Side-chain replacements in a minibinder against a Bacillota eL8-family protein

The starting design was a 69-residue minibinder, modelled against a largely helical patch on a ribosomal protein eL8/eL30/eS12/Gadd45 domain-containing protein from unclassified Bacillota.

Target sequence: MNPASILGFAQAAGRLASGDGAVERALRQGRAVLVLIAVDAGAVTVRRFQHLCSAAGVPWIHWGRKAVLGSWLGQRPRAVLAVCDPHFARLLREAVGEGETS

Starting design: HPSISEREARRILRPLGRVLDFIVRALKRGPSDEEVEKYLEVAFLLFPDLSERQRRRIRRAARELAAGQ

Co-folded model of the target and the binder:
């Protein structure tokens, strides 16, 4: 299953937070299992969310572009996403680790 | 594979509730049987109360919809 399908599925299931505010809330509430930071996110955003993830004990990955991630979700460009379910997080890690070419 | 209409497939897949529209869109892309099974394995984790009979009916309908693309 490719990353677009995994993220779209997680969104449809109510297991995805998208955008800075929603991801920060998911981290603070202990819902986030994995955070995805876009490779073209601004440096301030990257440092902020790496810090928030470290403080919460939540892993992150650097993958995808803001515009592409947003388009897959039917949204504006998104610099950060939080996967809020361990099954979807595992699927996303496997898909990213198997083929960064996606 | 015999063809199935989207309307008929949605009727059989209706127990997938909140993920129904996502699953139907994915199936209309014509994925392989292996890809269909991957989508359904995730869906069945979200709906653990589905009976084995319901799961078999859903699998058949999903494969038929995908094959008819």
């Amino acid at each position: 299953m490719n990353p677009a399908s995994i993220l779209g599925f997680a969104q449809a299931a109510g297991r995805l937070a998208s955008g800075d505010g929603a991801v920060e809330r998911a981290l603070r509430q202990g819902r986030a299992v994995l955070v995805l930071i876009a490779v073209d996110a601004g440096a301030v955003t990257v440092r902020r969310f790496q810090h928030l993830c470290s403080a919460a004990g939540v892993p992150w990955i650097h993958w995808g572009r803001k515009a592409v991630l947003g388009s897959w979700l039917g949204q504006r460009p998104r610099a950060v996403l939080a996967v809020c379910d361990p099954h979807f997080a595992r699927l996303l890690r496997e898909a990213v680790g198997e083929g960064e070419t996606s | 594979h015999p063809s199935i209409s989207e309307r008929e497939a949605r009727r059989i897949l209706r127990p997938l509730g909140r993920v129904l529209d996502f699953i139907v869109r994915a199936l209309k892309r014509g994925p392989s049987d292996e890809e269909v099974e991957k989508y359904l394995e995730v869906a069945f984790l979200l709906f653990p109360d589905l009976s084995e009979r319901q799961r078999r009916r859903i699998r058949r309908a999903a494969r038929e919809l995908a094959a008819g693309q």

From the binder's second helix, V19 lay against target F9, A12 and A13, F22 covered target S5, G8, F9 and A12, and I23 met target F9. From its third helix, Y39 touched target M1 and F9 and hydrogen-bonded to target S5, while V42, L45 and L46 together reached target F9, A13, H87 and F88. Binder R18, in a loop, hydrogen-bonded to the backbone of target A13. All structures were computed, and each effect on binding was a judgement from those models, not a measurement.

1. In predicted binding, Y39L/L45F was a step backward from the running best, the starting design. Binder L39 kept target F9 but lost M1 and, having no hydroxyl, the hydrogen bond to S5. Binder F45 met target H87 as leucine had, so the losses at 39 were the likelier cause.

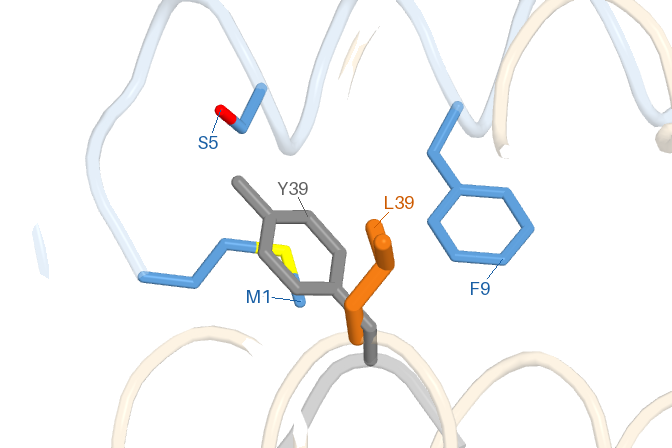
Y39L beside target M1, S5 and F9, with the old side chain gray, the new one orange and target residues blue. Dashes in these pictures mark polar contacts in a single prediction; a bond that most other predictions lack is treated as absent in the text.

2. With F22A/Y39R, the binder was predicted to bind far less avidly. It could not be placed reliably on the target. Both aromatic rings near target F9 were gone, and a methyl group and a flexible, charged chain were presumably poor substitutes on this mostly nonpolar surface.

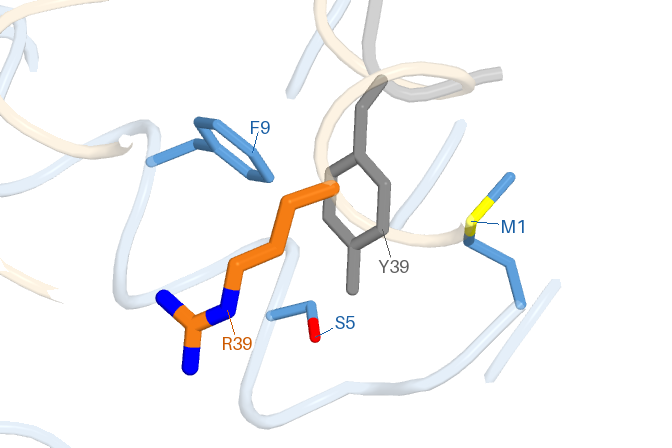
Y39R with target M1, S5 and F9.

3. R18V/R29T made the modelled binder stick less tightly. Binder V18 only grazed target A12 and A13, and T29 lost the arginine's faint contact with target S5. Removing a positive charge near target R15 apparently did not make up for losing the backbone hydrogen bond.

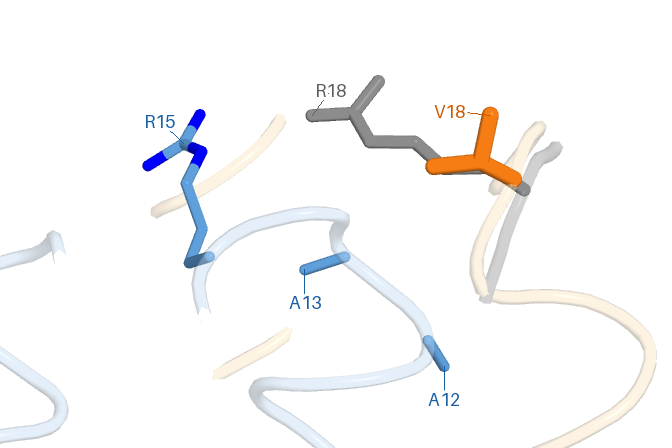
R18V with target A12, A13 and R15.

4. F22L/L46Q was a large predicted step backward. No dependable arrangement of the complex emerged. Leucine lacked the flat face that binder F22 had laid over target G8 and A12, and glutamine brought a polar amide where binder L46 had met target A13 and F88. Either could have been responsible.

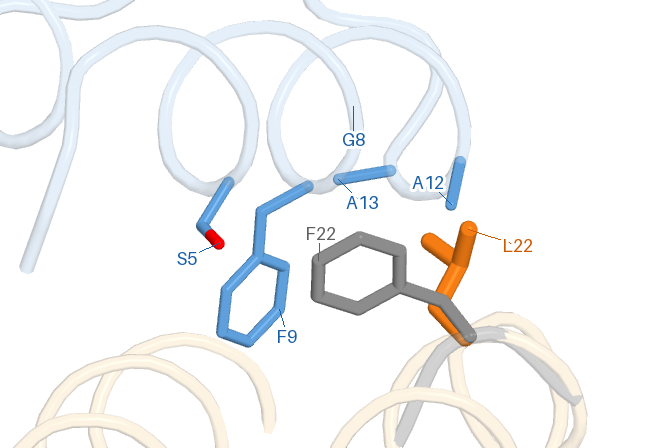
F22L laid onto the earlier design's pose, with target S5, G8, F9, A12 and A13.

5. With R18G/A43V, binding was expected to be less avid. Binder V43 made fuller contact with target F9 than alanine had, but G18 lost the hydrogen bond to target A13 and only brushed A12. The loss at 18, perhaps with added loop flexibility, seemed to outweigh the new packing.

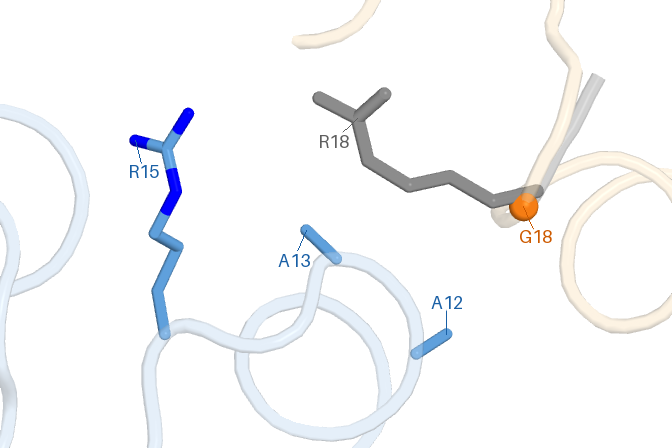
R18G with target A12, A13 and R15.

6. Put simply, R18V/V19I made the binder stick far less tightly in the prediction. Its position on the target became uncertain. Because R18V had been less damaging in design 3, suspicion fell on the extra carbon of binder I19, which may have crowded target F9, A12 and A13.

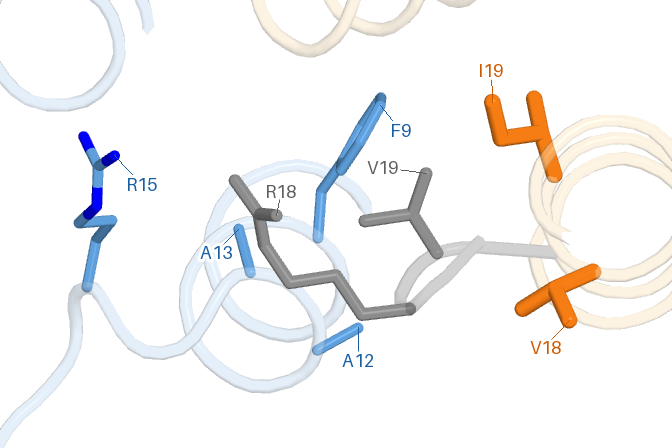
R18V/V19I laid onto the earlier design's pose, with target F9, A12, A13 and R15.

7. In computed binding, V19L/R29Y fell far behind the running best. The model found no convincing placement. Binder R29 had been peripheral, whereas V19 had sat against the target helix, so a tight space at 19 was again plausible, although the new tyrosine could not be excluded.

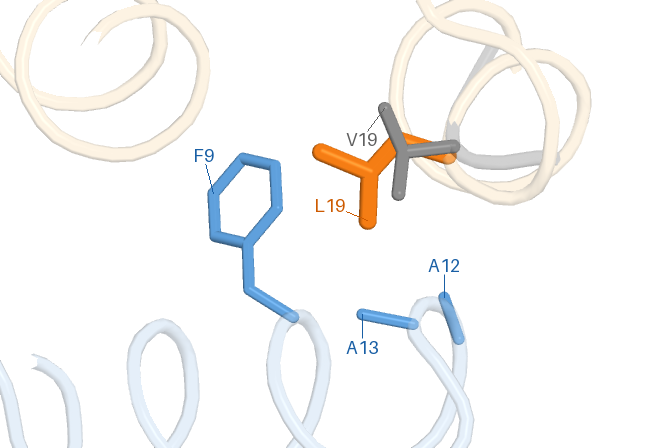
V19L with target F9, A12 and A13.

8. With F22Q/L46Y, predicted binding was much less avid. The complex was too uncertain for contacts to be assigned. A polar side chain at binder 22 probably suited target G8, F9 and A12 poorly, and tyrosine may have been too bulky beside target A13 and F88.

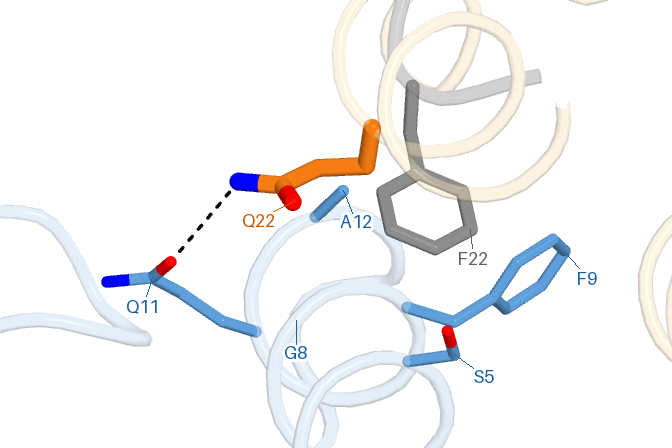
F22Q with target S5, G8, F9, Q11 and A12.

9. V19I/F22L was expected to loosen the binder's hold greatly. No reliable binding mode remained. Both replacements were hydrophobic, suggesting that the surface around target F9 and A12 required a particular shape as well as nonpolar character.

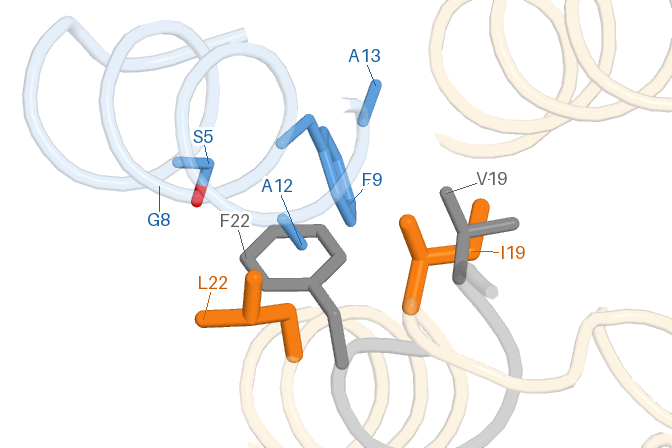
V19I/F22L with target S5, G8, F9, A12 and A13.

10. For predicted binding, F22M/Y39W was a large step backward. The binder had no well-defined position. Methionine gave up the rigid ring over target G8, while the larger tryptophan lacked the hydroxyl available to target S5. Their effects could not be separated.

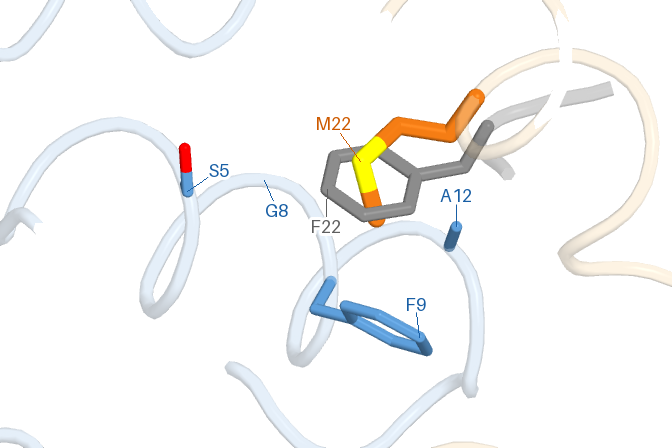
F22M with target S5, G8, F9 and A12.

11. With F22M/L45F, the binder was computed to bind far less avidly. Its placement was again unresolved. Binder F45 had been compatible with a defined complex in design 1, which pointed to the lost ring at 22 as the main cause.

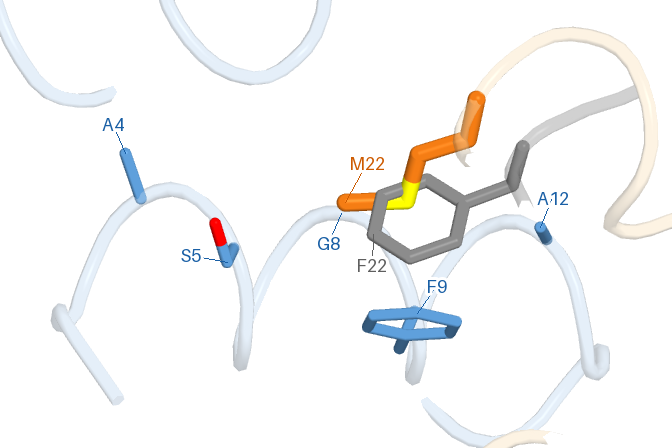
F22M with target A4, S5, G8, F9 and A12.

12. P31L/L45V made the binder stick more tightly in the prediction, and this design became the running best. Binder V45 touched target H87 as leucine had, and neither residue at binder 31 made consistent contact with the target. The contacts did not explain the gain. Both replacements were carried forward.

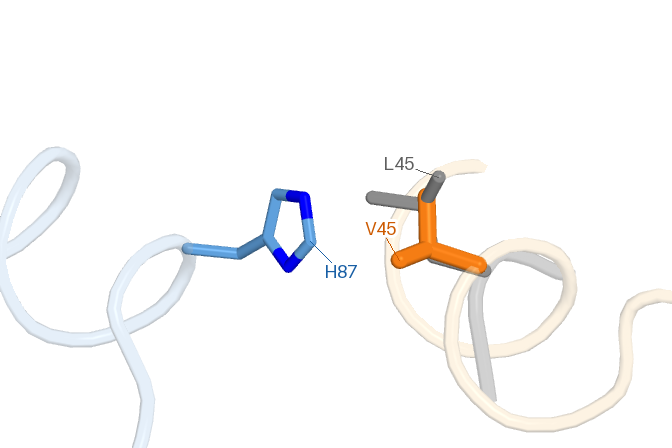
L45V with target H87.

13. In modelled binding, R18E/F22Y was far behind the new running best. Binder R18 had rested against target A13, whereas E18 only skimmed A12 and A13. Binder Y22 kept target G8, F9 and A12 and added a hydrogen bond to the backbone of S5, but that did not offset whatever the pair had cost.

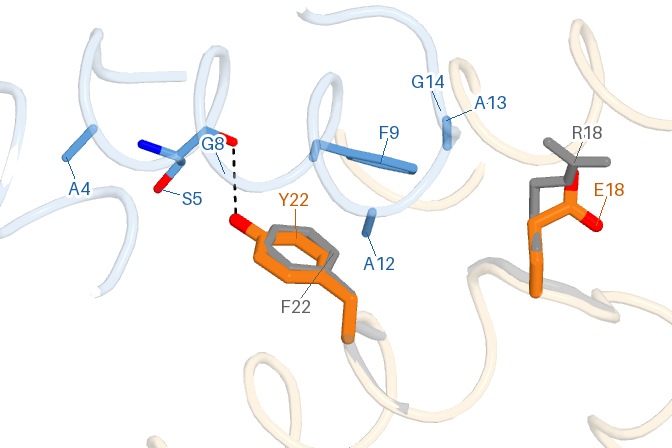
R18E/F22Y with target A4, S5, G8, F9, A12, A13 and G14.

14. With R18M/A43Y, much less avid binding was predicted. No trustworthy complex formed. Methionine kept much of the arginine's length without its polar tip, and tyrosine may have been too large where binder A43 had lightly touched target F9.

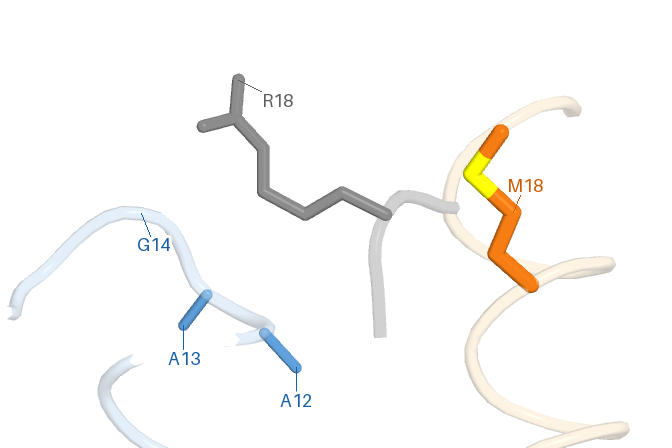
R18M laid onto the earlier design's pose, with target A12, A13 and G14.

15. V19L/F22Y made the modelled binder stick far less tightly. The model could not settle on an orientation. Both side chains facing target F9 and A12 had grown, and since binder Y22 had allowed a defined complex in design 13, L19 probably added to the disruption.

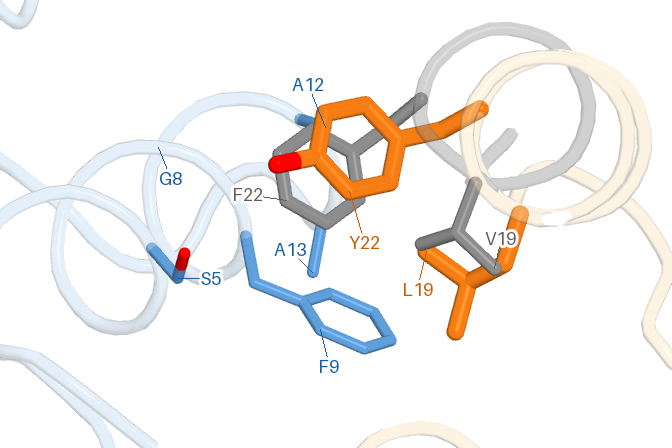
V19L/F22Y with target S5, G8, F9, A12 and A13.

16. In predicted binding, F22Y/V36L was a large step backward. Binder Y22 again kept its ring contacts and hydrogen-bonded to the backbone of target S5, while binder 36 stayed off the interface. The contacts alone did not explain the loss. Burying the hydroxyl may have been costly, though L36 could have affected the binder's fold.

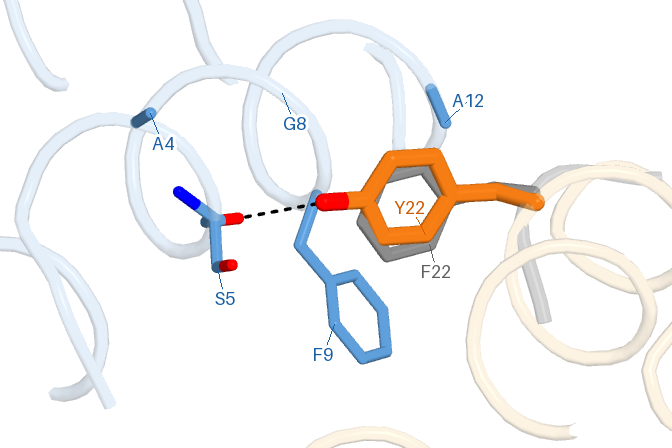
F22Y with target A4, S5, G8, F9 and A12.

17. With E37D/V45Y, the binder was predicted to bind more avidly, and both replacements were kept. Binder Y45 retained target H87 and reached target D85, lying against it and forming a hydrogen bond. Binder 37 made no lasting target contact before or after. The tyrosine, whose hydroxyl suited a carboxylate partner, was the likelier source of the gain, although it was not tested alone.

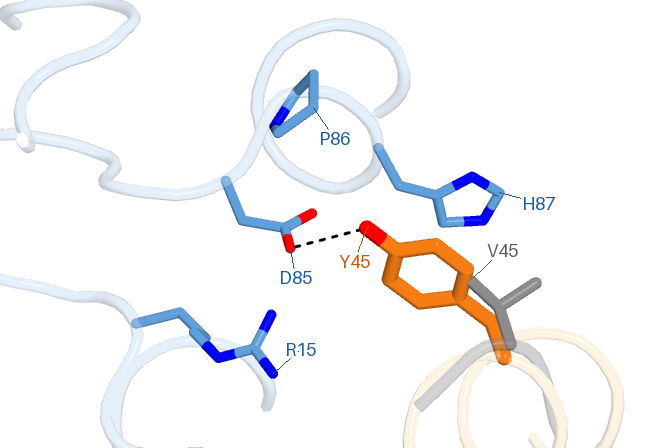
V45Y with target R15, D85, P86 and H87.

Design 17 was the best overall, differing from the start by P31L/E37D/L45Y. Its interface was modelled with confidence, and its predicted binding was far better than that of the starting design.

Final design: HPSISEREARRILRPLGRVLDFIVRALKRGLSDEEVDKYLEVAFYLFPDLSERQRRRIRRAARELAAGQ

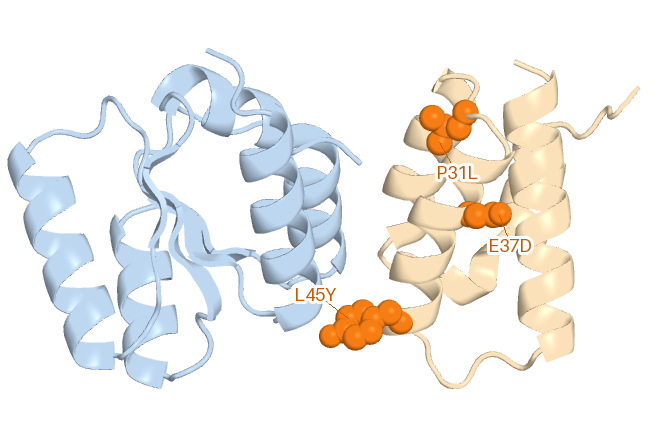
The final complex, with the target pale blue, the binder pale orange and the side chains that differ from the start as orange spheres.

Overall, the predictions favored a close-fitting nonpolar surface around target F9, formed by binder V19, F22, I23, Y39, V42 and L46, with V42 and L46 also covering target F88. Beside the small target residues G8, A12 and A13, they favored valine at binder 19 and phenylalanine at 22. Every design that enlarged the first or replaced the second fared far worse, even with conservative chemistry.

At the edges, the predictions favored side chains that both packed and hydrogen-bonded: binder Y39 with target S5, Y45 with target D85 beside H87, and R18 with the target backbone, at A12 in the final model. They argued against giving up R18 or Y39 and, less firmly, against a polar or bulky residue at binder 46 or a large one at 43. Because replacements always came in pairs, these preferences for individual positions remained inferences.